The target is a rubredoxin-like domain-containing protein from Atribacterota.

Target sequence: MNIDALFSLNCGMYIISSGYNGKHNGMIINALVQVTAFPNQIIASVNKESLTLEYIEKSGLFNITVLDKDAPLQLIGLFGFQTGKKIDKFSKTQFISGKNGIPIVTEHTVSYVETKVVSKLDAGTHVLFLGEVLESEFLTQEEPMTYNYYRDVKGGKVPRTAATFHPEEADKVEIERHRCTVCGYIYDSRYGDPDSGIDCGILFKDLPEDWVCPICGAGKDKFVKI

Starting minibinder: GEDELREIIEELLEFDDPDEARDFLEEMLEEMLENGELENIKELGALVMEKNEEVGDEEARRMLSYLAFFMIFFVIQHQ

This is the structural model for those sequences.
């Protein structure tokens, strides 16, 4: 079995939240999908040992925050590392109360979804909750964080110069995209081509003249700005 | 205990190569997971983030950020 093949399944990165009897919690999840449209229904997979699972089962409610791709480590770590048994996570972030009474994080958030649980399935280590969508809205037009983007860019393959790179300097990096006209590969200056030793922030014009498309080997003269 | 977890963080900062630090950390986290210590893994992650905010050295901060991102990925995969 090649476990890495499972990463080709495209997952988002979300905060799932719930609450019961005046108490609230949330946690980072990646396993969520819309499964129907009439009615709008989503499935979320939640670990059986989590406090959030307890609250979902007691209240029959959960909300989803869709994080943007620039969500900072401190926000992700708050919902990923901290236990709601010791702290009120929502006291440490910007949030609103949903119409269903469950908090919704509003910083670094593309959109949110409010649900009520209509059924569940025991999947061993996790419970799958089927939720009917009660509300959904955009808060921003930013790009959503994906699990693979987080894993590949933030968690394990960050270029070495990015590790010395100040956030303010990163925000000043000119964003350019160039497409290889031979194979369709996109050079994006935000990410560079680290396997070829090209760090993030390198504009296409500043690529070495002998740089080639990492997919097909075409020269720079085969690229067009998009 | 917390003191043992803080000692792990100091050991991770002794690595020059971030990938070697990550590999060392991954092996430790896998052993902790086999022993049913997911909550201690989360506590270690929280302490890594605490140390990241405390250090003044940019190379140390970068290392801790890299390891913390990896640990979030690890926790999501196994929670």
């Amino acid at each position: 079995m090649n476990i890495d093949a499972l990463f080709s399944l495209n997952c988002g990165m979300y905060i799932i939240s719930s609450g019961y009897n005046g108490k609230h919690n949330g946690m980072i999840i990646n396993a969520l999908v819309q499964v129907t449209a009439f009615p709008n229904q989503i499935i979320a997979s939640v670990n059986k040992e989590s406090l959030t699972l307890e609250y979902i089962e007691k209240s029959g409610l959960f909300n989803i925050t869709v994080l943007d791709k620039d969500a900072p480590l401190q926000l992700i770590g708050l919902f990923g590392f901290q236990t709601g048994k010791k702290i009120d996570k929502f006291s440490k972030t910007q949030f609103i109360s949903g119409k269903n009474g469950i908090p919704i994080v509003t910083e670094h958030t593309v959109s949110y979804v409010e649900t009520k649980v209509v059924s569940k399935l025991d999947a061993g280590t996790h419970v799958l909750f089927l939720g009917e969508v009660l509300e959904s809205e955009f808060l921003t037009q930013e790009e959503p964080m994906t699990y693979n983007y987080y894993r590949d860019v933030k968690g394990g393959k960050v270029p070495r110069t990015a590790a010395t790179f100040h956030p303010e300097e990163a925000d000043k990096v000119e964003i350019e995209r160039h497409r290889c006209t031979v194979c369709g590969y996109i050079y994006d200056s935000r990410y560079g081509d680290p396997d070829s030793g090209i760090d993030c922030g390198i504009l296409f014009k500043d690529l070495p003249e002998d740089w080639v498309c990492p997919i097909c080997g075409a020269g720079k003269d085969k690229f067009v700005k998009i | 205990g917390e003191d043992e977890l803080r000692e792990i963080i100091e050991e991770l900062l002794e690595f020059d190569d971030p990938d070697e630090a990550r590999d060392f950390l991954e092996e430790m986290l896998e052993e902790m997971l086999e022993n049913g210590e997911l909550e201690n893994i989360k506590e270690l992650g929280a302490l890594v983030m605490e140390k990241n905010e405390e250090v003044g050295d940019e190379e140390a901060r970068r290392m801790l950020s890299y390891l913390a991102f990896f640990m979030i990925f690890f926790v999501i995969q196994h929670q």

Every structure and binding effect described here comes from computation rather than experiment.

What happens when the binder takes E53A and I72Y together? The result is a large predicted loss. Binder E53 only grazes target Q74, but I72, on helix 4, nestles among target I76, G80, F81 and Y150. The variant cannot be placed reliably on the target, so its contacts are unknown. Tyrosine may be too bulky and polar for that spot, though the edits are not separated. The starting sequence remains the working design.

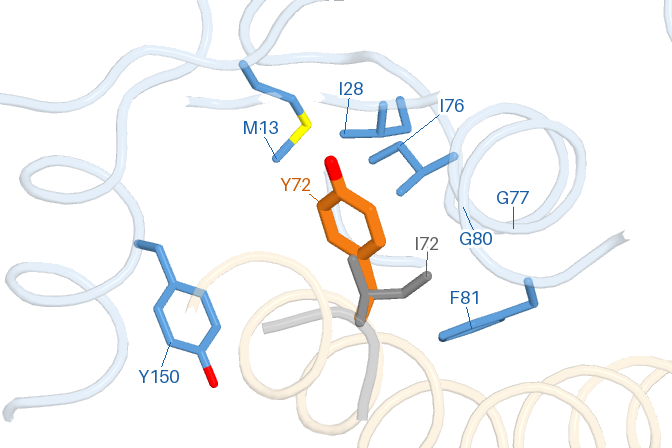
I72Y near target I76, F81 and Y150, with the old side chain in gray, the new one in orange and target residues in blue. The close-ups each come from a single predicted structure, whose polar contacts are dashed; the text follows the consensus of the predictions, so the two can differ.

How do A46L and H78R fare? They are predicted to be neutral and are left behind. On binder helix 3, leucine reaches target F81 and Q82 more fully than alanine does, while position 78 has no lasting partner either way. The pose shifts, and gains such as a hydrogen bond from binder E53 to target Q74 may be offset by losses, including the one from binder Q79 to the backbone of target I28.

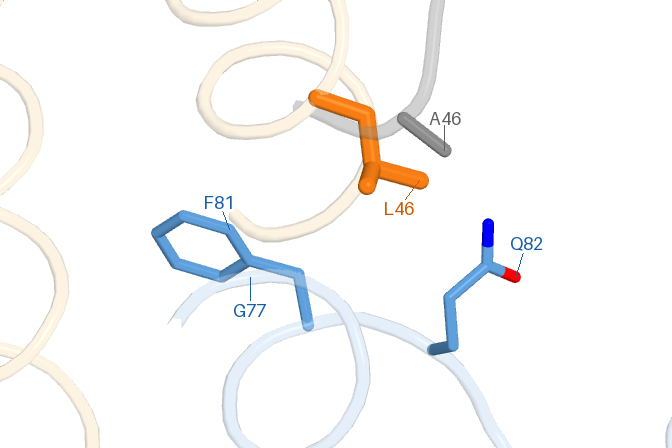
A46L beside target G77, F81 and Q82.

What about F69H and I76V, both on helix 4? This variant strongly outperforms in silico and becomes the working design. Histidine keeps the phenylalanine's contacts with target L73, Y150 and K154 and adds a hydrogen bond to Y150. The smaller valine still meets target I28, N30 and Y147, and binder F73 now also leans on target Y150. A ring that can both pack and hydrogen bond plausibly suits a tyrosine neighbor, but either edit could drive the gain.

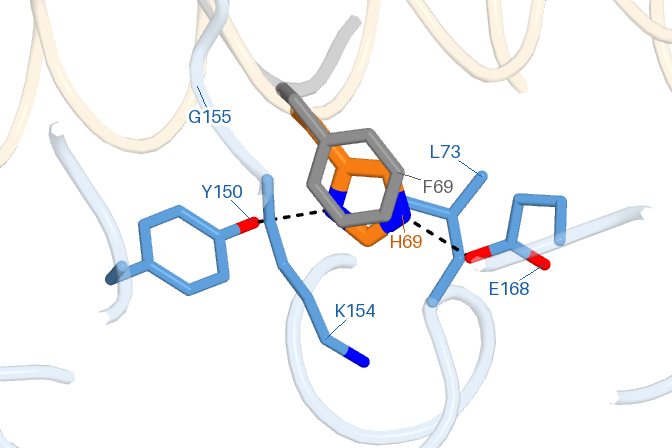
F69H among target L73, Y150 and K154.

Does H69Q with F73I change the picture? No real change is predicted, so neither edit is kept. Glutamine holds the same neighbors but hydrogen bonds to the backbone of target K154 instead of to Y150. Isoleucine trades target F7 for G155 while staying against Y147, Y150 and R151. An aromatic ring seems dispensable at these binder positions, at least in this combination.

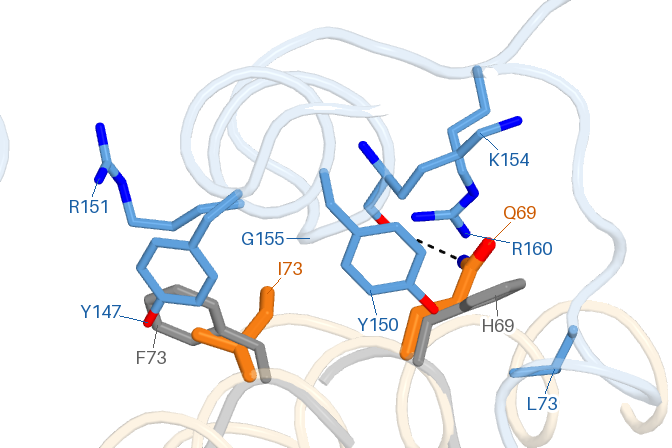
H69Q and F73I with target Y147, Y150, R151 and K154.

What do G45R and A68L do? They are expected to hurt badly and are discarded. In the working design, G45 lies just within reach of target F81, and A68 rests against target L73. The variant yields no trustworthy bound structure. Both edits enlarge very small residues facing the target, so crowding is a reasonable guess.

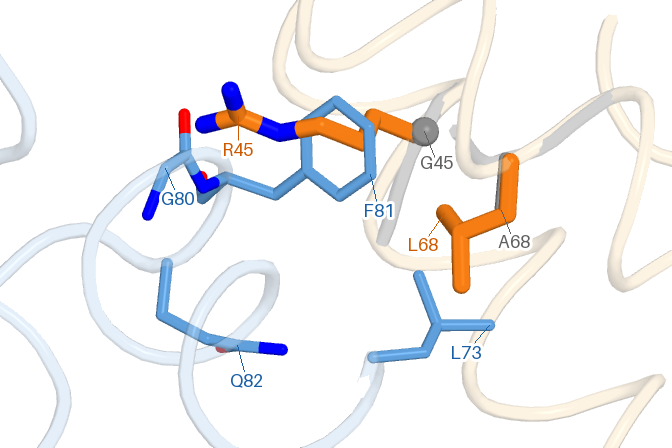
G45R and A68L, laid onto the earlier design's pose, near target L73 and F81.

How does the binder respond to M49F and S65R? The pair is predicted to be deleterious and is dropped. Binder M49, on helix 3, spans target L73, Q74, G77 and F81, whereas phenylalanine retains only L73 and Q74. The new arginine merely skims target L73 and D171, and binder V75 also loses target F81. Flexible methionine may follow this surface better than a rigid ring can.

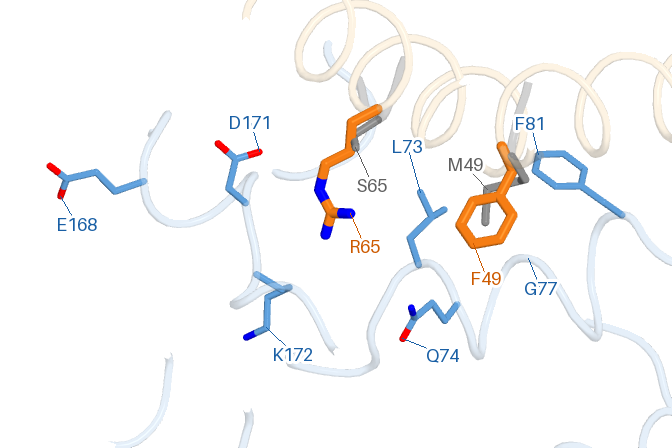
M49F and S65R with target L73, Q74, F81 and D171.

What comes of the adjacent edits S65E and Y66Q? They bring a predicted gain, and both join the working design. On helix 4, glutamate settles against target L73, which serine only brushes, perhaps because its longer side chain offers more carbon to pack. Glutamine lies along target G155 and G156, where tyrosine meets G156 and R160. Binder V76 loses target Y147, and neither edit can be credited alone.

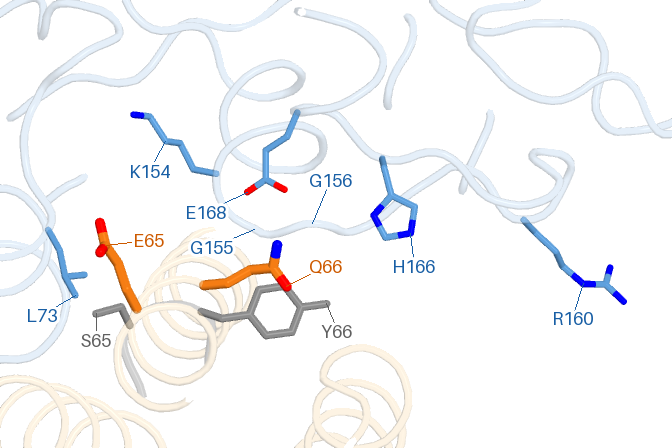
Y66Q and S65E near target L73, G155, G156 and R160.

Do the charge-preserving edits E26D and K42R matter? They are predicted to be neutral and are not carried forward. On binder helix 2, the shorter aspartate gives up the salt bridge to target K157. On helix 3, arginine lies against target F81 just as lysine does. The salt bridge may contribute little, as is common for ion pairs exposed to water.

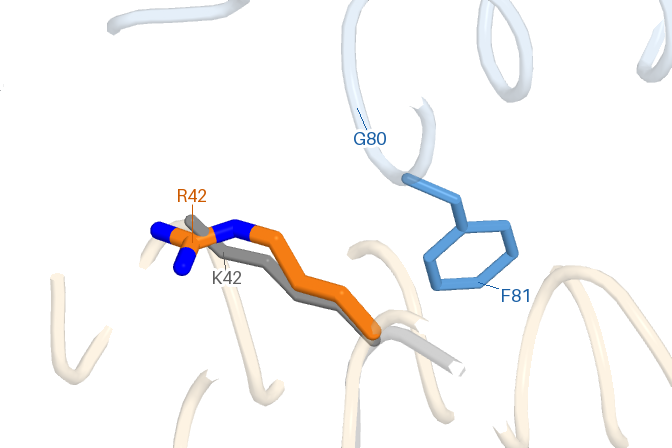
K42R next to target G80 and F81.

What is the effect of I72N with Q79M? The variant underperforms in silico and is set aside. Asparagine still contacts target I76, F81 and Y150, and even hydrogen bonds to Y150. At the binder's tail, methionine loses the hydrogen bond to the backbone of target I28, though its own backbone bonds to target N47 as well as H126. Placing a polar amide among greasy neighbors may cost more than its new bond repays, but the tail edit could also be responsible.

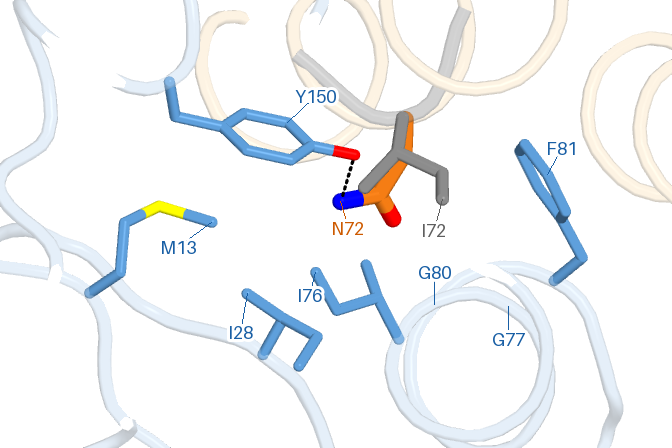
I72N surrounded by target I76, F81 and Y150.

How about E53D and F73R? Together they are expected to reduce affinity, so the working design stands. Either acid at binder position 53 makes only glancing contact with target Q74. Arginine stays against target Y147, Y150 and R151 but leaves F7, and binder Q66 comes away from target G155 and G156. A positive charge beside target R151 is one possible cause.

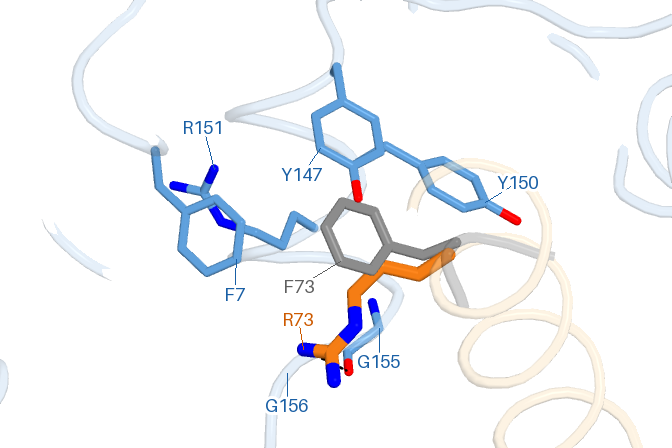
F73R alongside target F7, Y147, Y150 and R151.

What if helix 4 takes two aromatics, R62Y and M71W? The predicted loss is large, and neither is retained. Tyrosine finds target P167, where arginine has no consistent partner, and tryptophan meets target F81 as methionine does. Binder Q66 loses target G155, but the contacts do not explain so steep a drop.

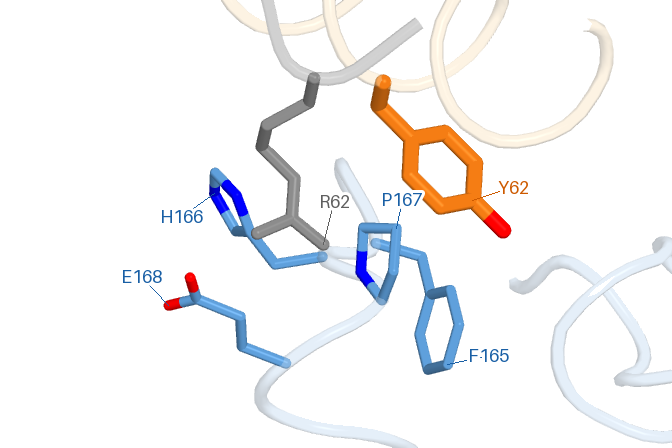
R62Y near target F165, H166 and P167.

Where do E53L and Q66K lead? Predicted binding stays about level, and the working design is unchanged. Leucine, like glutamate, hardly reaches target Q74. Lysine leaves target G155 and G156 to hydrogen bond with the backbone of V153. Binder D19 and R22 find new backbone partners on the same stretch of target, while binder E26 loses its salt bridge. This region appears to accept several comparable arrangements.

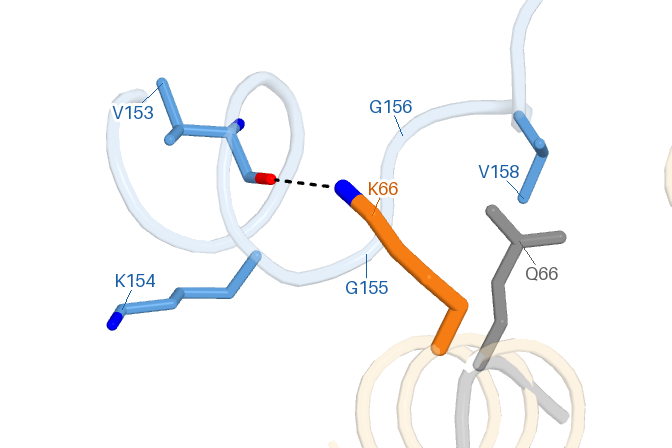
Q66K with target V153, G155 and G156.

Does D19E with F73Y make a difference? This pair is predicted to be neutral and is passed over. Neither acid at binder position 19 engages the target consistently. Tyrosine keeps target Y147, Y150 and R151 but not F7, while binder V76 and Q77 pick up contacts with Y147. Reaching target F7 from position 73 looks optional.

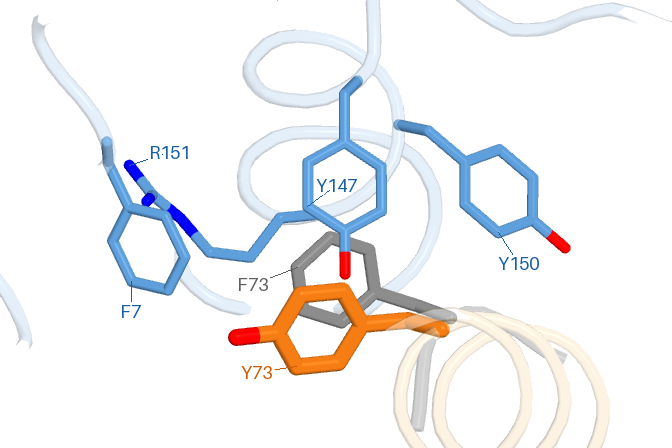
F73Y beside target F7, Y147, Y150 and R151.

What follows from G45M and V76Q? They are expected to hurt severely and are rejected. Methionine presses against target F81, but binder M49, M71 and I72 all lose that ring. Glutamine keeps target I28, gives up N30 and hydrogen bonds to the backbone of G80. A side chain at binder position 45 may push the others off F81, although the polar residue at 76 could share the blame.

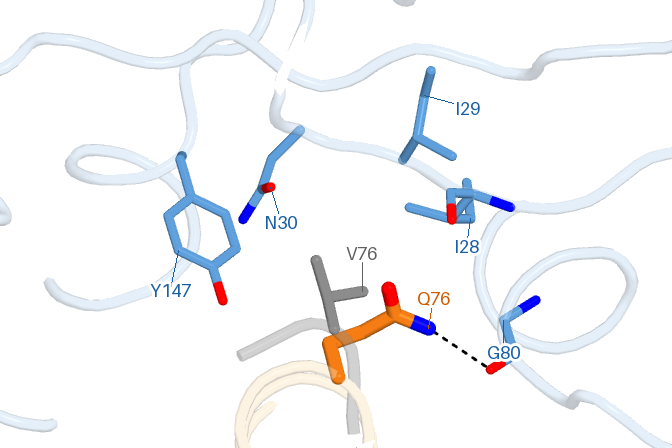
V76Q near target I28, N30, G80 and Y147.

What does F73V do on its own? It is expected to enhance affinity and enters the working design. Valine lets go of target F7, keeps Y147, Y150 and R151, and hydrogen bonds to Y147 through its backbone. Binder V76 regains target Y147 and binder I72 closes on target G80, while the salt bridge from binder E26 disappears. A compact side chain may let helix 4 sit more snugly. The backbone bond alone is probably not enough, since the F73R variant has it too.

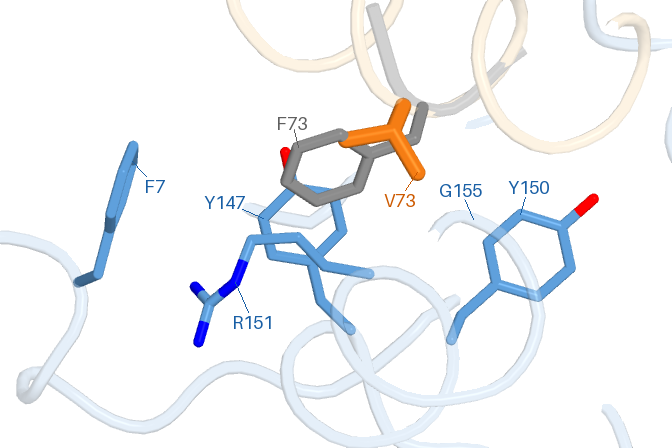
F73V among target F7, Y147, Y150 and R151.

That variant is the best design overall. It carries S65E, Y66Q, F69H, F73V and I76V, far outperforms the starting binder in silico, and has a confidently predicted interface.

Final sequence: GEDELREIIEELLEFDDPDEARDFLEEMLEEMLENGELENIKELGALVMEKNEEVGDEEARRMLEQLAHFMIVFVVQHQ

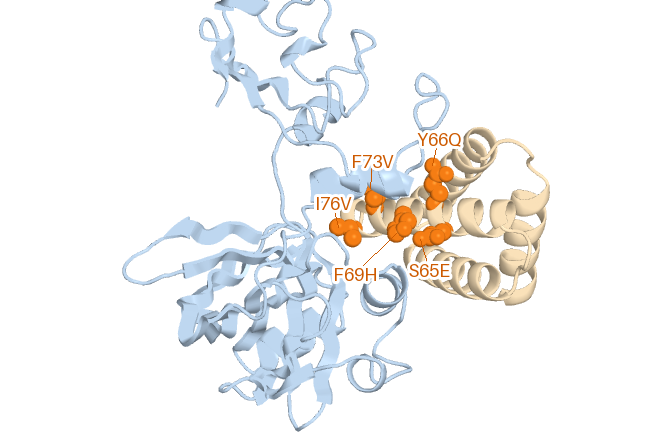
The whole final complex, with the target in pale blue, the binder in pale orange and the side chains that differ from the start as orange spheres.

The predictions favor a binder that surrounds target F81 with closely fitting, largely nonpolar side chains. Binder M49, M71, I72 and V75 do this together with K42, while M49, A68 and H69 cover target L73. Along helix 4, they favor a residue that can pack and hydrogen bond at 69, an aliphatic one at 72, and compact valines at 73 and 76 against target Y147. Glutamate at 65 and glutamine at 66 are favored as a pair. Polar contacts line the edges: binder Q79 bonds to target H126 and the backbone of I28, and binder R22 and D23 meet the target loop from G155 to K157, where the exact pairing seems flexible.

The changes to avoid are those seen in variants with predicted losses, bearing in mind that each comes paired with another edit. They include long side chains at binder position 45, extra bulk at 68, large aromatics at 49, 71 or 72, polar amides at 72 or 76, and a positive charge at 73. In these models, the target rewards a close fit more than a bigger side chain.